# Mutating a minibinder against FliW

The target is the flagellar assembly factor FliW from Bacillota.

Target sequence: MMKINTKHFGEVEIDEERIVEFEQGIFGFEDSKRFVMLYEDEDSKNGLCWMQSVDDEGLSLPVINPMFWFPDYSPEVADEQIARIGALKEEDLNLFSVVVITDNLESMTTNLKAPIVINILTKKGMQVIVANEEYQIKHNLYEQMKLMKAGE

Starting binder: MKLVYKIRDANGEVYDVDVEVTEEGDGIIIVQLRPPDKFRLTARFVLDDDGYITDFTLELEKFRELSKDELASIFNIVLRAFMKYLRSR

This is the structural model for those sequences.
Amino acid sequence: MMKINTKHFGEVEIDEERIVEFEQGIFGFEDSKRFVMLYEDEDSKNGLCWMQSVDDEGLSLPVINPMFWFPDYSPEVADEQIARIGALKEEDLNLFSVVVITDNLESMTTNLKAPIVINILTKKGMQVIVANEEYQIKHNLYEQMKLMKAGE
Amino acid sequence: MKLVYKIRDANGEVYDVDVEVTEEGDGIIIVQLRPPDKFRLTARFVLDDDGYITDFTLELEKFRELSKDELASIFNIVLRAFMKYLRSR
């Protein structure tokens, strides 16, 4: 167990085994290589979570599970890329999509073109650009609420 | 249903957010957040018989500037309260 400071949650204690290594960082933060996923409680696992840098208190990215919010989401990623994080099975991967929050909650968007992919067995992650032409950097998250099944 | 959540402001100060969740008729769920002097929010979820959200509206009145981190917490509180109400129904 170790203690880290976070902007969103204050000081938290984390199990070091929960740390995910991003060898290439993420887009825009290529020098930030160690992250942990934080959420407020079990009721928020399918809402916004935070991808928190272990080393930079101020680097915390809100993310969602795109498979929950967009049930038809089917990203096409080259096998060579996912092999870098040791991914042999789709079931070993968690996907996250960065959310951009503006001053107007109705304008929130999520990036389906460049998901974050985490291998839960190896604790390695990467951000990839998917081959699908239908996925964009900005998909409206507020409007997507009207298509979701509640209570799952 | 009455709940209390916490939000951290841009200065690192934590405040309580009282939340009330009510249901109007069958399948209209209202989530209200009213932290004094900060903001007022009403969220309205309309569910069909299969549990799908068929309408969602959110009215946010700001009494002061809210940080992007606060807005994220506000959105999550709406979802957390809604989901907790559904589990208790």

Nothing here has been assayed: the structures and all effects on binding are a model's predictions.

## L71Y/R80H

The starting binder is our first template. In its helix, Leu71 rests against FliW's Asp103 and Leu105, while Arg80 forms salt bridges with FliW's Glu40 and Asp41. The double mutant is computed to be unfavorable.

Tyr71 adds a hydrogen bond to the target's Asp103 backbone, but binder Lys62 loses its own. His80 hydrogen-bonds to Asp41 without preserving either salt bridge. A mostly neutral histidine may suit this acidic patch poorly, though either mutation could be responsible.

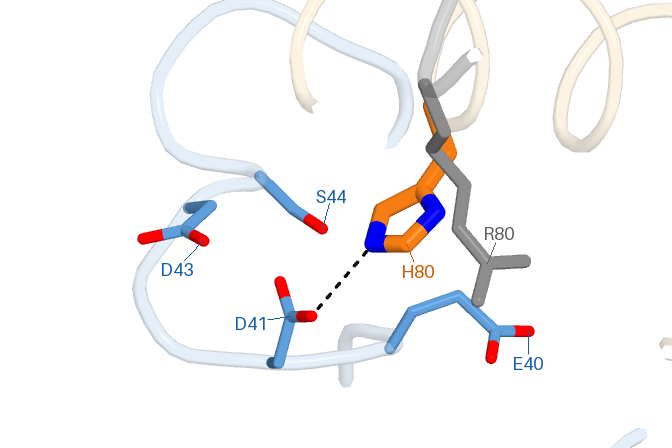
R80H beside target Glu40, Asp41, Asp43 and Ser44, with the old side chain gray, the new one orange and target residues blue. Throughout, dashed lines are the polar contacts of just the one model drawn; the text goes by what most predictions agree on, which may be fewer bonds.

## Y52E/F56P

Tyr52, in a binder loop, lies against FliW's Lys149, and Phe56, in strand 5, meets FliW's Tyr142 and Met145. Replacing both is computed to be unfavorable, so the template stays.

Glu52 only grazes the target. Pro56 still touches Met145 and reaches target Lys146, but meets Tyr142 through a backbone hydrogen bond instead of packing. Losing two aromatic rings probably leaves less surface buried.

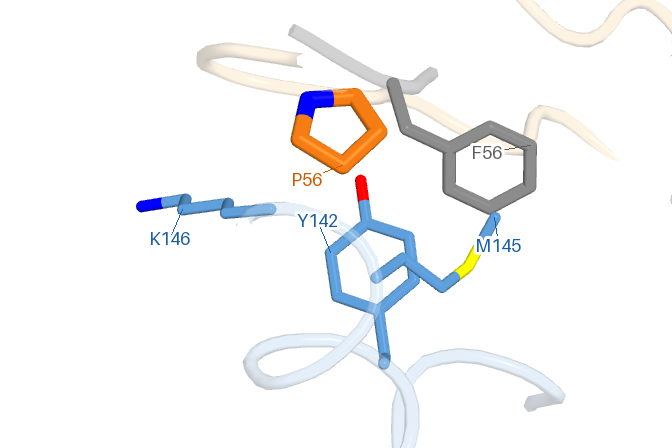
F56P with target Tyr142, Met145 and Lys146.

## L58V/D69Y

Leu58 in strand 5 contacts the target's Leu105 and Tyr142, while Asp69 in the helix pairs with its Lys7. The computed effect is unfavorable.

The shorter Val58 keeps Tyr142 but no longer reaches Leu105. Tyr69 trades the salt bridge for contacts with FliW's His8, Trp50 and Ser60, which apparently do not cover the losses.

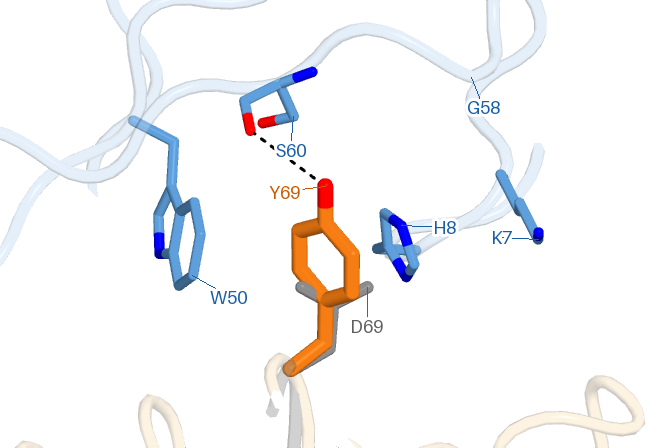
D69Y among target Lys7, His8, Trp50 and Ser60.

## K62H

Lys62, in the binder's strand 5, hydrogen-bonds to the backbone of FliW's Asp103. Histidine here is computed to be unfavorable.

His62 makes no lasting contact with the target. Reaching that loop likely takes a longer, positively charged side chain.

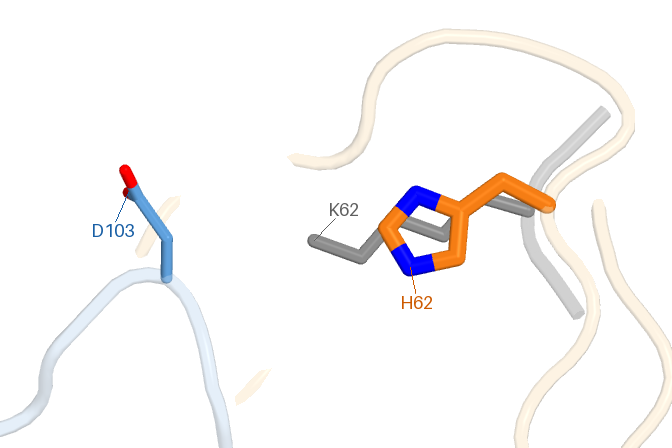
K62H and target Asp103.

## G51F/R80H

The binder's loop residue Gly51 shares a backbone hydrogen bond with target Ala150, and Arg80 bridges to target Glu40 and Asp41. This mutant is computed to be strongly unfavorable.

The model cannot place it reliably on FliW. The loop may need glycine's flexibility, but R80H also appears in an earlier unfavorable pair, so the blame cannot be assigned.

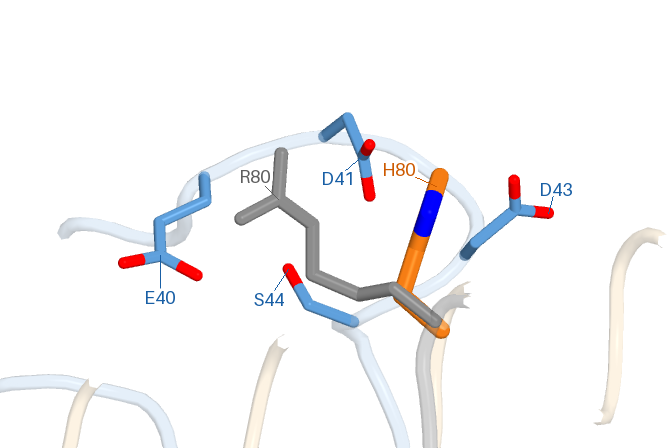
R80H overlaid on the template's pose, near target Glu40, Asp41, Asp43 and Ser44.

## I53W/L71F

Ile53, in the same loop, touches FliW's Met145 and Ala150 and bonds to its Met148 backbone. Leu71 meets the target's Asp103 and Leu105. Enlarging both is computed to be highly unfavorable.

No dependable binding arrangement emerges. One or both rings may be too bulky for the available space.

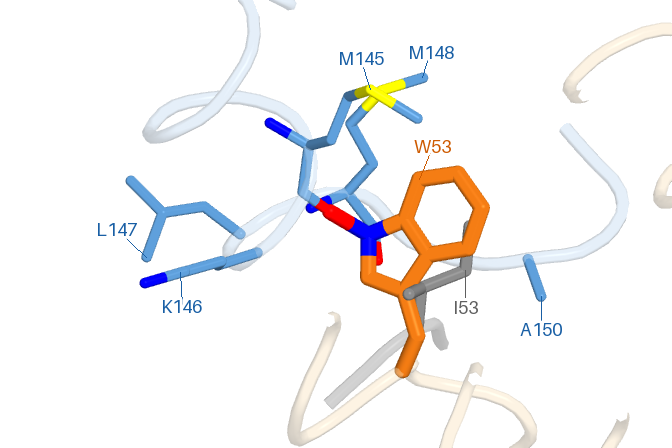
I53W with target Met145, Met148 and Ala150.

## F45W/R80Y

Phe45 in strand 4 just brushes target Met145, while Arg80 sits against the target's Glu40, Asp41, Asp43 and Ser44. The pair of mutations is computed to be unfavorable.

Trp45 still only brushes Met145, and Tyr80 retains Ser44 alone. The missing salt bridges are a plausible cause, since tyrosine offers the acids no positive charge.

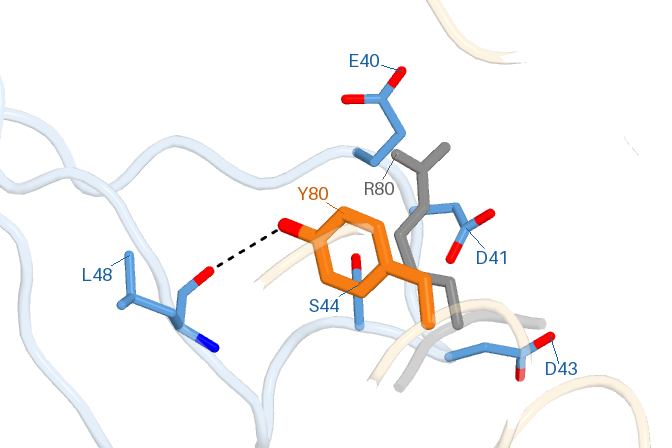
R80Y near target Glu40, Asp41, Asp43, Ser44 and Leu48.

## R40P/Y52V

The binder's Arg40, in strand 4, has no stable target partner, whereas Tyr52 leans on FliW's Lys149. The computed result is strongly unfavorable.

The complex is too uncertain for its contacts to be read. Proline could disrupt the strand by removing a backbone hydrogen-bond donor, and valine offers less packing surface than tyrosine.

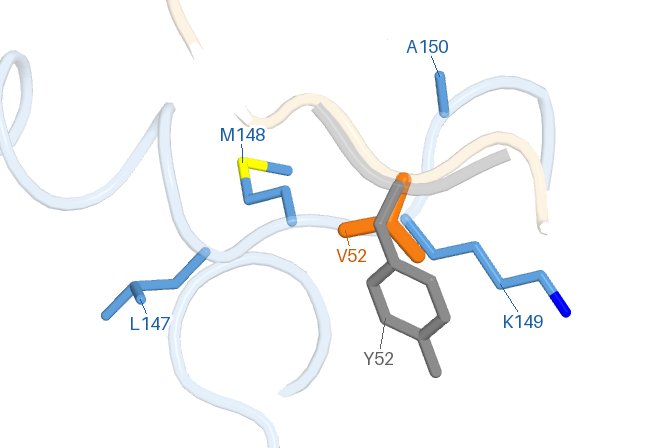
Y52V overlaid on the template's pose, beside target Leu147 through Ala150.

## D55S

Asp55 in strand 5 makes only glancing contact with target Lys146. Serine is computed to be very unfavorable, and the starting binder remains the template.

The mutant has no trustworthy placement. Charge attraction to Lys146 might matter, but so faint a contact does not explain the size of the effect.

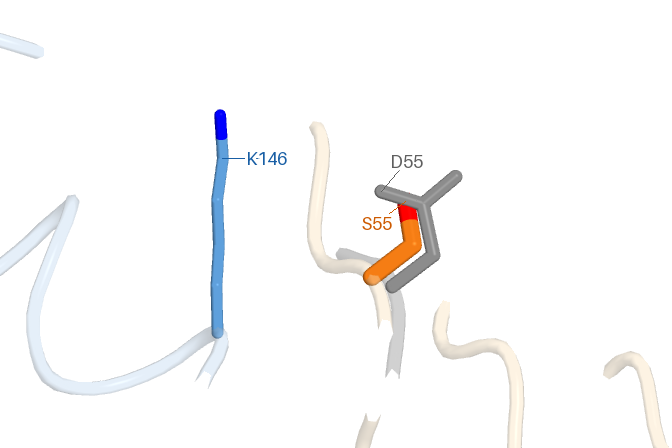
D55S and target Lys146.

## L60R/F75L

Leu60 in strand 5 grazes FliW's Leu105. Phe75, in the helix, occupies a hydrophobic pocket formed by FliW's Leu48, Trp69, Met108 and Met145. Together the mutations are computed to be strongly unfavorable.

The model finds no convincing fit. Leucine may underfill the pocket, or arginine may bring charge too close to a nonpolar surface.

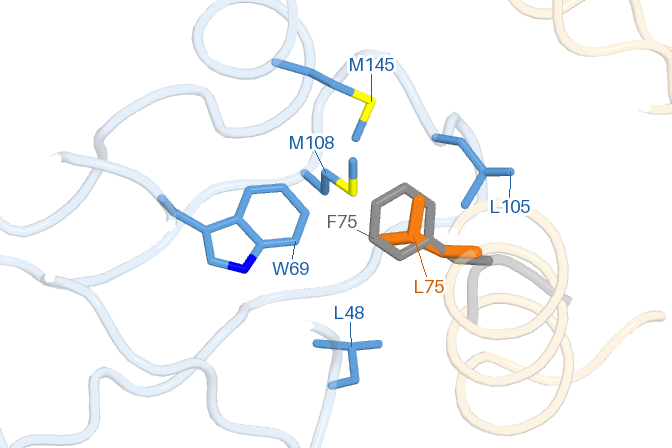
F75L among target Leu48, Trp69, Leu105, Met108 and Met145.

## F75W/L79F

Phe75 sits in that pocket, and Leu79, a helical turn away, touches the target's Trp69 and Met145. This mutant is computed to be favorable and becomes the template.

Trp75 keeps the old pocket contacts and adds FliW's Leu105, Leu141 and Tyr142. Phe79 keeps Trp69 and exchanges Met145 for FliW's Asn46, Gly47 and Phe68. Larger rings seem to fill this largely nonpolar surface better, though the credit belongs to the pair.

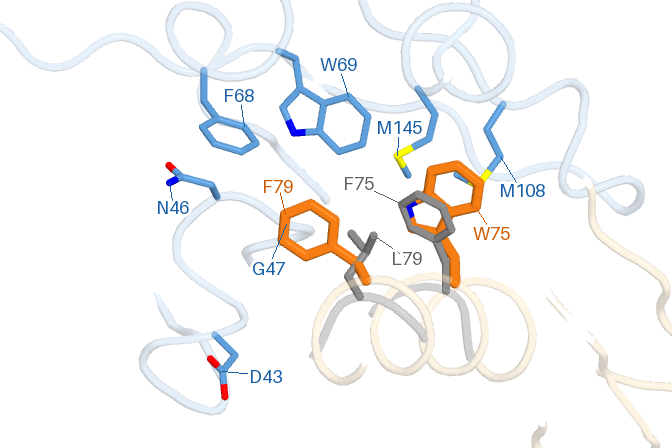
F75W/L79F with target Asn46, Gly47, Phe68, Trp69, Met108 and Met145.

## R8T/L86E

Binder Arg8, in strand 1, skims target His8 and Gly10, while Leu86 in the helix rests on target Ala150. Against the new template, the change is computed to be highly unfavorable.

Its position on FliW is unresolved. Charged glutamate is probably a poor partner for alanine's methyl group, but R8T could also contribute.

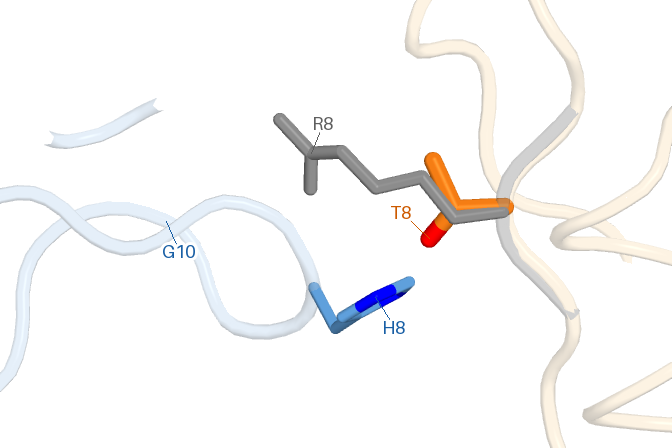
R8T overlaid on the template's pose, near target His8 and Gly10.

## F79N

The template's Phe79 covers FliW's Asn46, Gly47, Phe68 and Trp69. Asparagine in its place is computed to be strongly unfavorable.

Asn79 manages only faint contact with target Trp69 and Met145, and new hydrogen bonds elsewhere do not compensate. This single mutation suggests that the site needs hydrophobic bulk, which leucine and phenylalanine both supply.

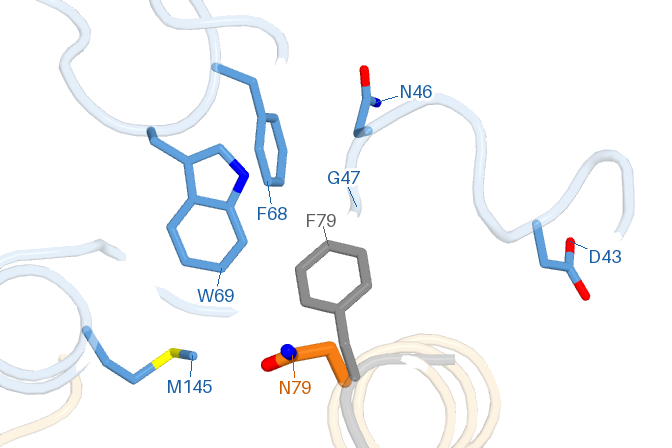
F79N with target Asn46, Gly47, Phe68, Trp69 and Met145.

## D55S/R80K

Asp55 lightly touches target Lys146. In this template, Arg80 lies against FliW's Glu40, Asp43 and Ser44 and forms a salt bridge with its Asp41. The computed effect is very unfavorable.

No reliable complex results. Because D55S alone does similar harm in the earlier template, this says little about whether lysine can replace arginine.

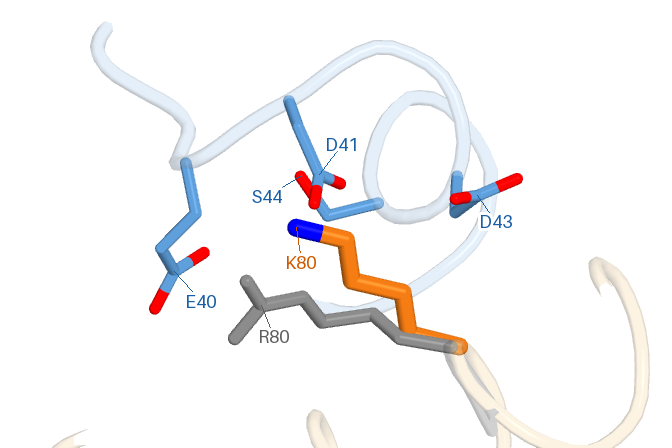
R80K overlaid on the template's pose, near target Glu40, Asp41, Asp43 and Ser44.

## K62R

In the current template, Lys62 scarcely reaches FliW's Asp103. Arginine is computed to be favorable and is carried forward with Trp75 and Phe79.

Arg62 restores the hydrogen bond to the Asp103 backbone. Its long reach and charged guanidinium group likely help, consistent with the shorter histidine losing contact here.

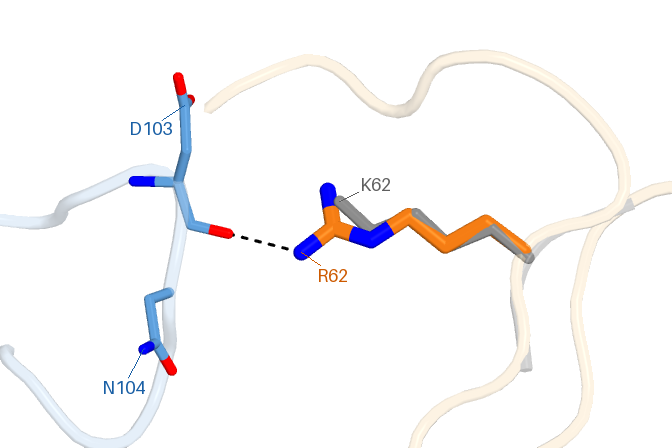
K62R beside target Asp103 and Asn104.

## L41V/L58I

Binder Leu41, in strand 4, brushes target Leu105, and Leu58 contacts both Leu105 and target Tyr142. These conservative mutations are computed to be unfavorable, so both leucines stay.

Val41 loses touch with FliW, while Ile58 keeps both partners. Elsewhere, binder Arg80 loses a salt bridge with target Glu40. The local contacts offer no clear explanation.

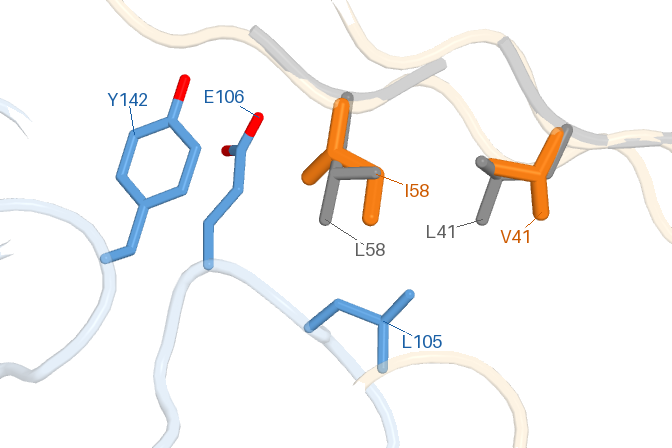
L41V/L58I with target Leu105, Glu106 and Tyr142.

## G27S/K38R

Neither Gly27, in the binder's strand 3, nor Lys38, in one of its loops, makes lasting contact with FliW. The mutant is computed to be favorable and becomes the template.

Ser27 and Arg38 also stay off the interface. Elsewhere, binder Lys68 gains contact with target Ile101 and binder Ser73 bonds to target His8, while other contacts disappear. An effect on the binder's own fold is possible, but the contacts do not explain the gain.

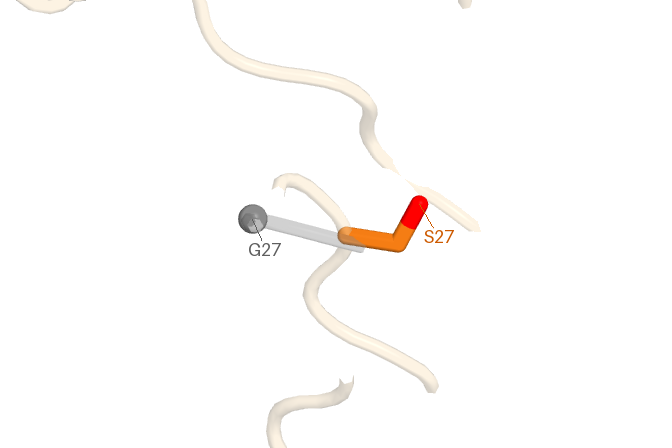
G27S, with no target residue close enough to draw.

## G27S/K38R/K62R/F75W/L79F together

The best design carries these five mutations and is computed to be far more favorable than the starting binder.

Final binder: MKLVYKIRDANGEVYDVDVEVTEEGDSIIIVQLRPPDRFRLTARFVLDDDGYITDFTLELERFRELSKDELASIWNIVFRAFMKYLRSR

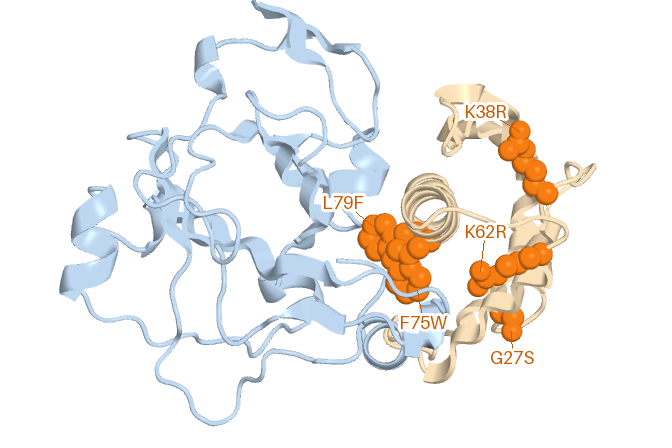
The final complex, with FliW pale blue, the binder pale orange and the side chains that differ from the start as orange spheres.

## What FliW wants from a binder

The predictions favor a helix with large aromatic side chains at binder positions 75 and 79. Tryptophan fills the pocket lined by target Leu48, Trp69, Met108, Tyr142 and Met145, while phenylalanine covers target Phe68 and Trp69. Around this core they favor long, positive side chains: Arg62 toward FliW's Asp103, and probably Arg80 toward its Glu40 and Asp41, although position 80 is only ever mutated alongside another.

The preferred design also keeps binder Gly51, Tyr52, Ile53 and Leu86 against FliW's C-terminal stretch, Phe56 and Leu58 against its Tyr142, and Leu71 beside its Asp103. That evidence likewise comes from paired mutations.

The clearest things to avoid are a small polar residue at 79, histidine at 62 and serine in place of Asp55. More tentatively, the predictions argue against proline in the binder's strands, a smaller side chain at 75, extra bulk at 51, 53 or 71, and charge in place of Leu60 or Leu86.